Interviewer: A phenylalanine on a loop marks this site on a phosphotyrosine protein phosphatase I domain-containing protein from Bacillales.

The target sequence is MGLNILFVCTGNTCRSPMAEAILKAEQISGVSVRSAGISAFPGSPVSGHSAALIREAGFEEPGLSSAADRDAVEWADLILTMTDAHKRMLERSVREAAGKTFTLNAYTGIGDRDIADPFGGSRKDYSQTFEELRKAISILADSLRRNM

The starting minibinder is MTPKERLDKLFEEQKKVENPSARSLLDLGIMAGYAAEQAKELRAAGNPKLEEFLKKFEKNVELNIRIMIEMLEKYKDMEIARELKSFLKEQL

Predicted starting complex, target first:
């Protein structure tokens, strides 16, 4: 029996693709990972800085952007958003998200802090966000390994 | 000023907002605005092969904008939130 995890951000080109790539790289048996965006324009590639960071880390680049719609929510067993605003928005737009949606940092016990949006920023901004995601997802991966 | 230029200015202004919860919500609403502009561009281009995709995308954009307008009410004391709310209403 597997576990479907969905990472959600705004556009699904910056933060959530990095999160998807990081967790996939942990190669946890029984865990399937996708990402989506609340305001995603489907079919957009991962942003240049995010793609570069993913590749430099040796991770597999995720596919094109997709919408955080009812189908994505129904697929997911656990939904992890980058911000509280994402969580609140998703729960209002797709009621089935309630009860399985958490901010990534709250879920992993890091705190209530949102993961910063690097969009429009420098490579350094993206790198800082990437490292925030690596820290949170390392904790998530350890938890998943213990409980599966 | 074009809608994209208005959104660009709102994006730069929201970076100056000190309240992290407000800043995150404003960012999300501005991106909903960009999605609305992209939907308009696709509709104007008139590619019939994209019709089913575009109908679904337009409906998602409209729903998100309506929810966004409601959520922005929490920050109605902030001029930037009122400006974004006004912009988003124009997209409906």
């Amino acid at each position: 029996m597997g576990l479907n995890i969905l990472f959600v951000c705004t556009g699904n080109t910056c933060r959530s693709p990095m999160a998807e790539a990081i967790l996939k790289a942990e190669q946890i048996s029984g865990v399937s990972v996708r990402s989506a965006g609340i305001s995603a324009f489907p079919g957009s590639p991962v942003s240049g800085h995010s793609a570069a960071l993913i590749r430099e880390a040796g991770f597999e680049e995720p596919g094109l952007s997709s919408a955080a719609d009812r189908d994505a929510v129904e697929w997911a067993d656990l939904i992890l958003t980058m911000t509280d605003a994402h969580k609140r928005m998703l729960e209002r737009s797709v009621r089935e998200a309630a009860g399985k949606t958490f901010t990534l940092n709250a879920y992993t016990g890091i705190g209530d802090r949102d993961i910063a949006d690097p969009f429009g920023g420098s490579r350094k901004d993206y790198s800082q966000t990437f490292e925030e995601l690596r820290k949170a997802i390392s904790i998530l991966a350890d938890s998943l390994r213990r409980n599966m | 000023m074009t809608p994209k230029e208005r959104l660009d200015k709102l994006f730069e202004e929201q970076k100056k907002v000190e309240n992290p919860s407000a800043r995150s919500l404003l960012d999300l609403g501005i991106m909903a605005g960009y999605a609305a502009e992209q939907a308009k561009e696709l509709r104007a281009a008139g590619n019939p092969k994209l019709e089913e995709f575009l109908k679904k995308f337009e409906k998602n954009v409209e729903l998100n904008i309506r929810i966004m307008i409601e959520m922005l009410e929490k920050y109605k004391d902030m001029e930037i939130a009122r400006e974004l709310k006004s912009f988003l209403k124009e997209q409906l």

How do they meet?

Designer: That residue, target Phe41, lies against the binder's second and third helices. The same helices reach a target helix bearing Met89 and Arg92, while binder Phe11 and Met31 touch target Phe119. All structures and shifts in binding here are computed, not measured.

Interviewer: What happens with Glu70→Gln in the binder's third helix?

Designer: Glu70 forms a salt bridge with target Arg92. The candidate ranks worse than the parent sequence, meaning the best design so far. No reliable pose emerges, but glutamine is similar in size and neutral, so the lost charge probably matters.

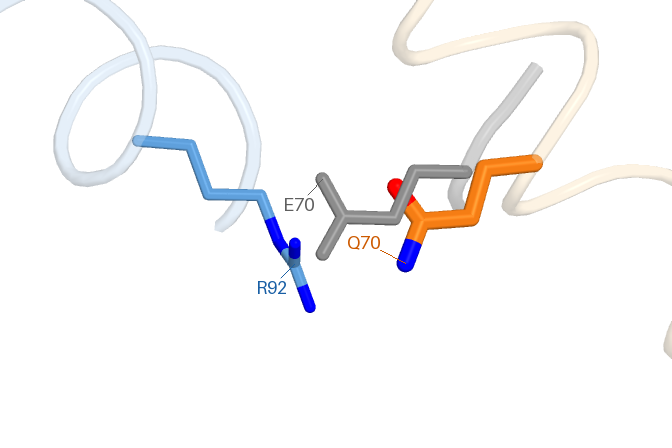
Glu70→Gln beside target Arg92, with the old side chain gray, the new one orange and target residues blue. The close-ups each come from a single predicted structure, whose polar contacts are dashed; the text goes by what most predictions agree on, which may be fewer bonds.

Interviewer: And Asn64→Leu, on the same helix?

Designer: Asn64 hydrogen-bonds to the backbone of target Ile38 and touches target Met89. With leucine, binding is far less likely by the model, and the pose is uncertain. Leucine's side chain cannot hydrogen-bond, which may leave that backbone without a partner.

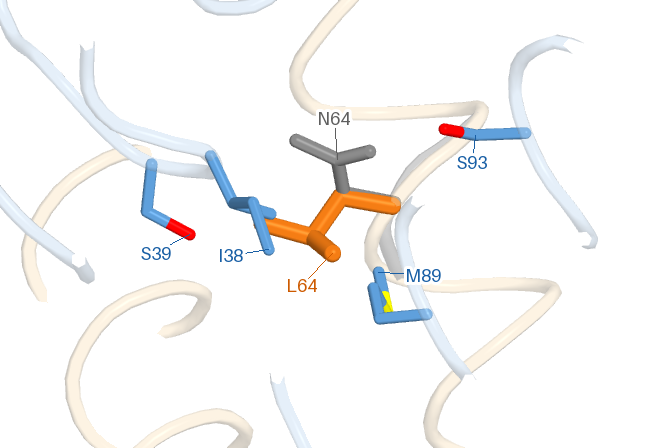
Asn64→Leu laid onto the parent's pose, with target Ile38, Ser39, Met89 and Ser93.

Interviewer: What about Lys74→Glu, farther along?

Designer: Lys74 has no steady contact with the target. This candidate ranks far better and becomes the parent sequence. Glu74 forms a salt bridge with target Arg88, so reversing the charge probably turns an unfavorable neighbor into a partner.

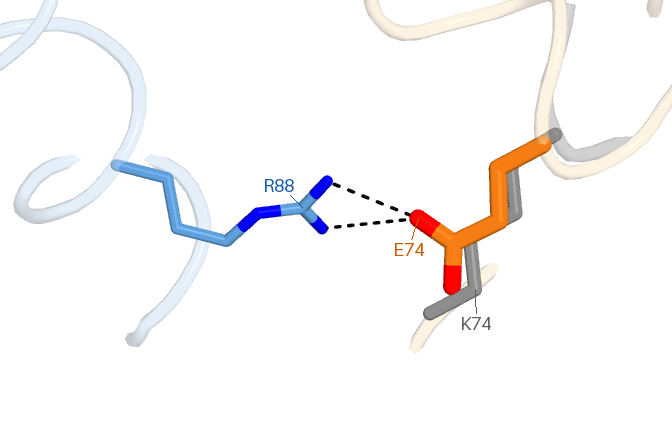
Lys74→Glu beside target Arg88.

Interviewer: How does Phe57→Met fare?

Designer: Phe57, in the third helix, rests against target Phe41 and Pro42. Methionine ranks far worse and leaves the binder without a dependable placement. A flexible chain is likely a poor substitute for a flat aromatic face against those rings.

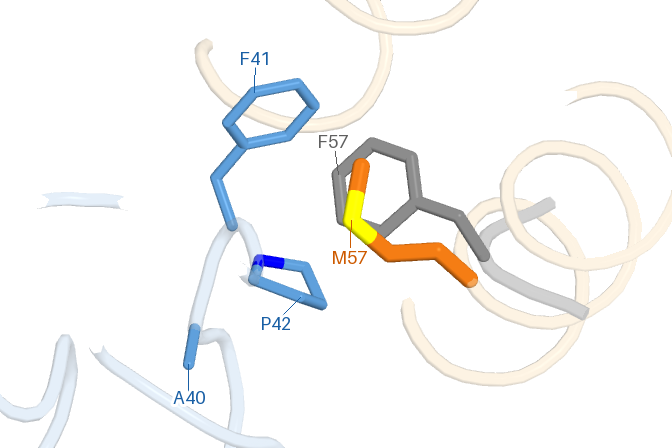
Phe57→Met with target Ala40, Phe41 and Pro42.

Interviewer: And Met68→Arg?

Designer: Met68, also in the third helix, lies against target Met89. The model makes this candidate far less likely to bind. Its pose is unresolved, though burying a charge in a nonpolar contact is a plausible cost.

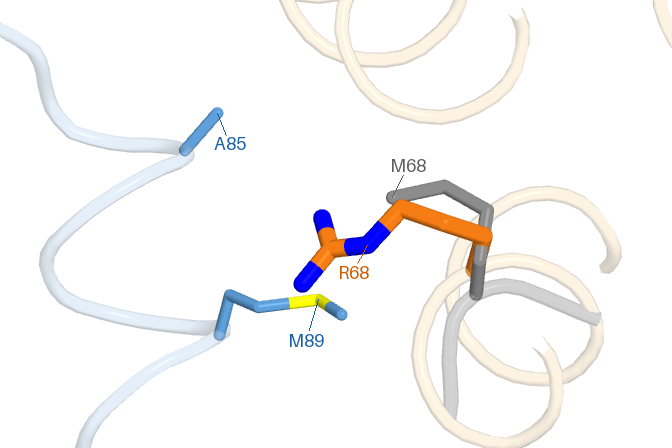
Met68→Arg laid onto the parent's pose, with target Ala85 and Met89.

Interviewer: In the second helix, what does Asp27→Tyr do?

Designer: Asp27 sits close to target Asp117, negative beside negative. The change ranks worse. Tyrosine touches Asp117 and hydrogen-bonds to it, so the contacts do not explain the decline.

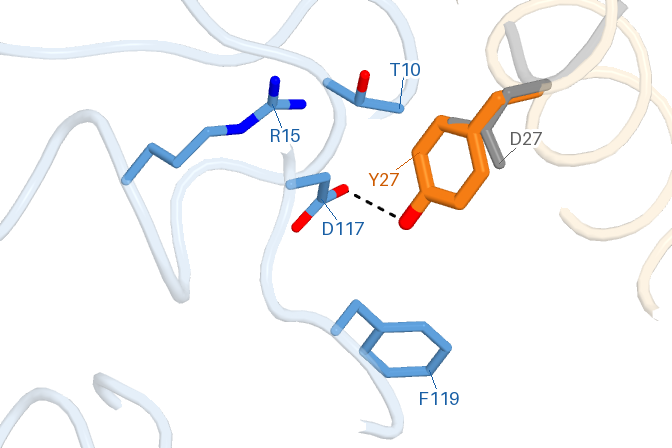
Asp27→Tyr with target Thr10, Arg15, Asp117 and Phe119.

Interviewer: And Asp27→Lys?

Designer: It replaces the same aspartate beside target Asp117 and ranks about the same, so the parent keeps Asp27. Lysine lies against Asp117 and forms a salt bridge. Perhaps the cost of shedding water and fixing a flexible chain offsets the attraction.

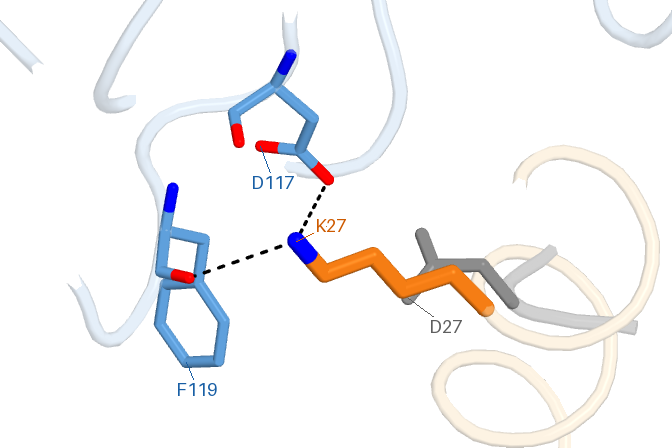
Asp27→Lys with target Asp117 and Phe119.

Interviewer: What comes of Met71→Ala, in the third helix?

Designer: Met71 spreads across target Arg88, Met89 and Arg92. Alanine ranks far worse, with no trustworthy pose. Its methyl group is presumably too short to cover the target's methionine and the nonpolar stems of those arginines.

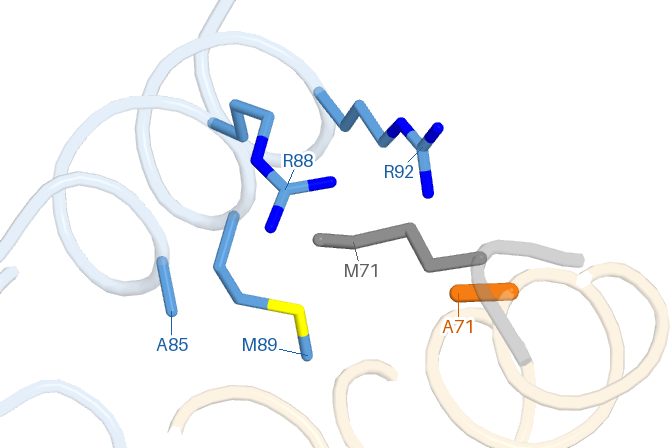
Met71→Ala with target Ala85, Arg88, Met89 and Arg92.

Interviewer: How about Ser24→Asn, in the second helix?

Designer: In this parent, Ser24 only grazes target Thr83, Ala85 and Asp114. The ranking is essentially unchanged, and serine stays. Asparagine touches Thr83 and hydrogen-bonds to Asp114, a bond that may merely replace one with water.

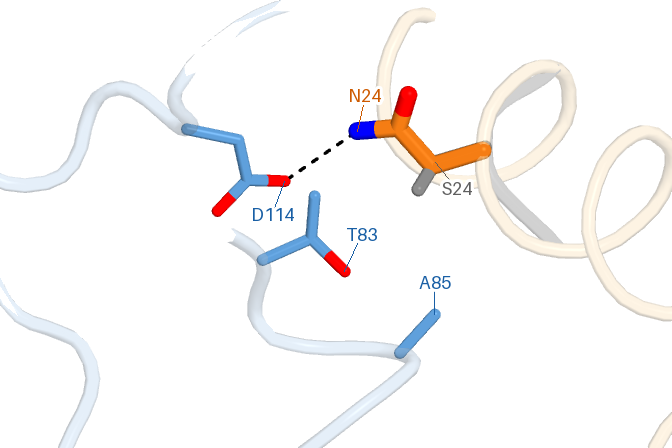
Ser24→Asn with target Thr83, Ala85 and Asp114.

Interviewer: And Gln38→Val, along that helix?

Designer: Binder Gln38 leans on target Phe41. The candidate is less likely to bind, by the model. Valine still touches Phe41, so the contacts leave the reason open, although its weaker preference for helices could contribute.

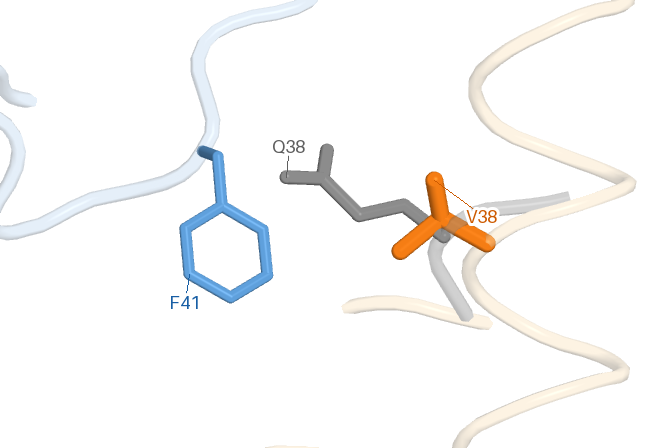
Gln38→Val beside target Phe41.

Interviewer: What does Ala32→Ile do?

Designer: Ala32, in the second helix, just brushes target Ser39. Isoleucine ranks far better and joins Glu74 in the parent sequence. It reaches target Met89, and the surroundings adjust: binder Asn64 gains a hydrogen bond to target Ser39, binder Asp27 touches target Asp117, and binder Leu28 leaves target Ile38. Isoleucine probably fills spare room beside Met89 and settles the helices into a closer fit.

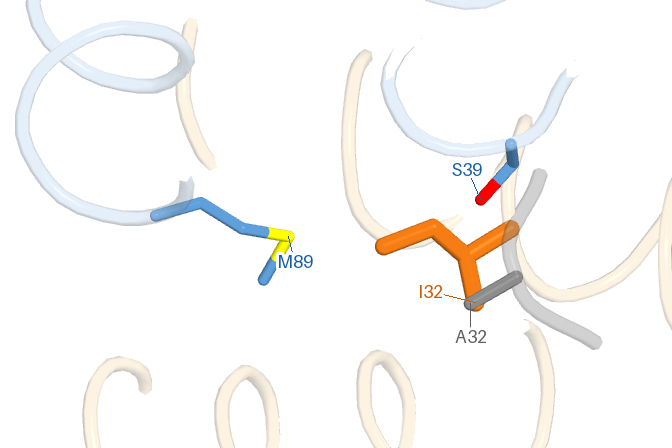
Ala32→Ile with target Ser39 and Met89.

Interviewer: And Asn60→Leu, in the third helix?

Designer: Asn60 makes only glancing contact with target Ile38 and Ser39. The change ranks far worse, and the binder's position becomes uncertain. Such light contact hardly explains that, but leucine may crowd the loop or deprive its backbone of a polar partner.

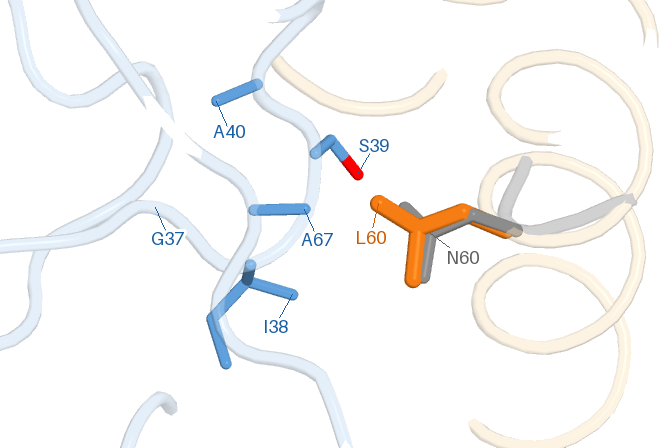
Asn60→Leu laid onto the parent's pose, with target residues including Ile38, Ser39 and Ala40.

Interviewer: What happens with Glu74→Asn?

Designer: Glu74 holds the salt bridge to target Arg88. By the model, binding becomes far less likely. Asparagine makes no lasting target contact. Since both lysine and a neutral residue trail glutamate, the benefit seems to come from the bridge itself, beyond removing a positive charge.

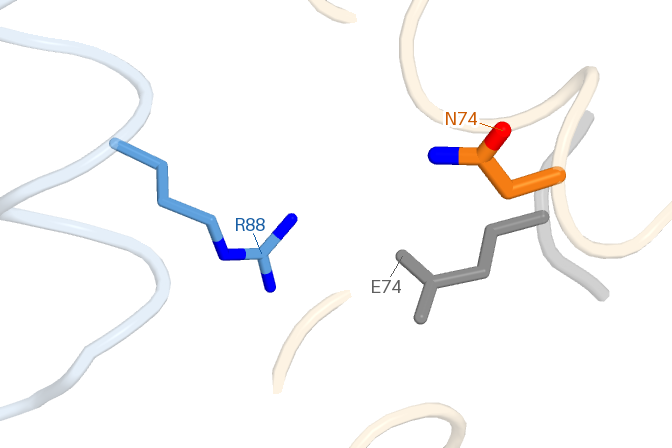
Glu74→Asn beside target Arg88.

Interviewer: How does Phe57→Trp compare?

Designer: Phe57 now touches target Ala40 and Phe41. Tryptophan ranks about level and is not carried forward. It keeps those contacts and adds target Pro42, while binder Asn64 loses its hydrogen bond to target Ser39. Set beside methionine, this suggests that an aromatic ring matters and extra size brings no net gain.

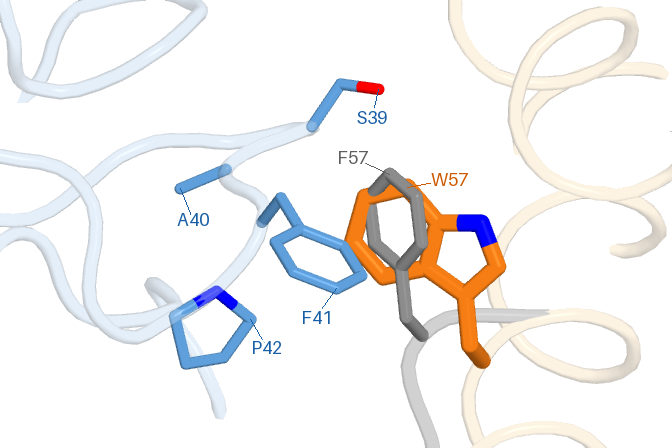
Phe57→Trp with target Ser39, Ala40, Phe41 and Pro42.

Interviewer: And Phe53→Pro?

Designer: Phe53, early in the third helix, sits against target Phe41. The candidate ranks better and becomes the parent sequence. Proline keeps that contact, and binder Leu50 now reaches Phe41 too. Proline often disrupts helices, but near the start of one it may allow a local adjustment that brings the leucine closer.

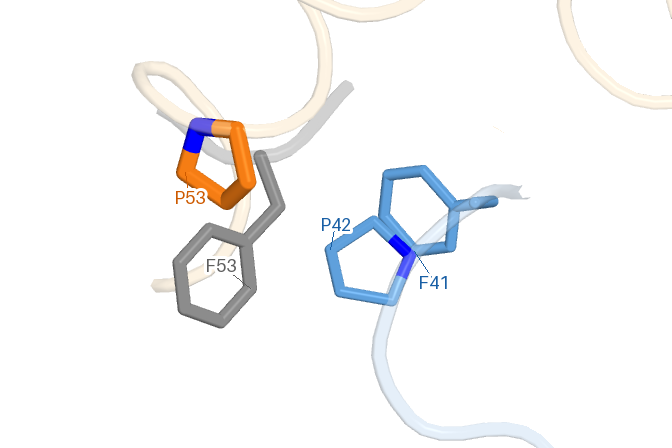
Phe53→Pro with target Phe41 and Pro42.

Interviewer: What about Ile32→Tyr?

Designer: Ile32 rests on target Met89. Tyrosine ranks far worse, so isoleucine stays. The ring touches target Ile38, Ser39 and Met89, and binder Leu28 regains Ile38, but binder Asn64 loses its hydrogen bond to Ser39. With alanine apparently too small, tyrosine may be too bulky for this space.

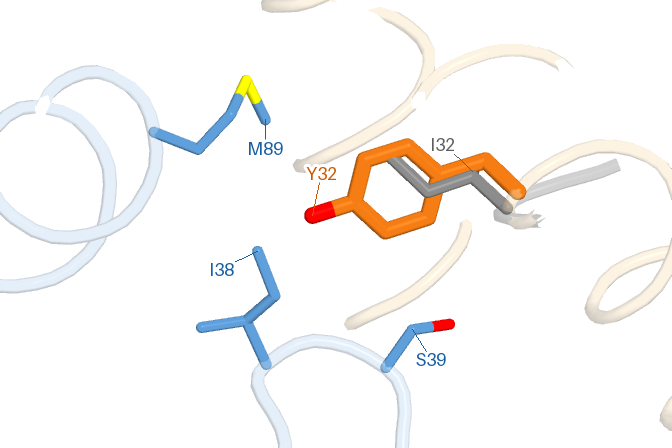
Ile32→Tyr with target Ile38, Ser39 and Met89.

Interviewer: Which design is best overall?

Designer: The one carrying Ala32→Ile + Phe53→Pro + Lys74→Glu. It ranks far better than the start, with a confidently predicted interface.

Its sequence is MTPKERLDKLFEEQKKVENPSARSLLDLGIMIGYAAEQAKELRAAGNPKLEEPLKKFEKNVELNIRIMIEMLEEYKDMEIARELKSFLKEQL

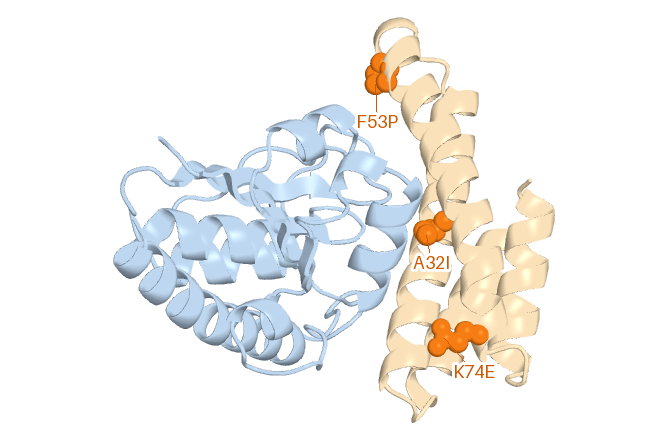
The final complex, with the target pale blue, the binder pale orange and side chains that differ from the start as orange spheres.

Interviewer: What does this target want from a binder?

Designer: The predictions favor nonpolar cover around target Met89, supplied by binder Leu28, Ile32, Ile67, Met68 and Met71, with a medium-sized branched side chain at position 32. At target Phe41 they favor an aromatic ring at binder position 57 and proline over phenylalanine at 53, alongside Leu42, Leu50 and Leu54. Binder Phe11 and Met31 cover target Phe119, though no candidate tests them.

Among polar residues, they favor binder Asn60 and Asn64, which both hydrogen-bond to the backbone of target Ile38 in the final model, and binder Glu70 and Glu74, facing target Arg92 and Arg88 respectively. The alternatives at binder positions 24 and 27 bring no predicted gain.

By the model, a binder should avoid neutralizing those glutamates, replacing those asparagines with leucine, putting arginine at 68, shortening 71 or losing the ring at 57. Tyrosine at 27 or 32 and valine at 38 are also disfavored, even though each touches the target.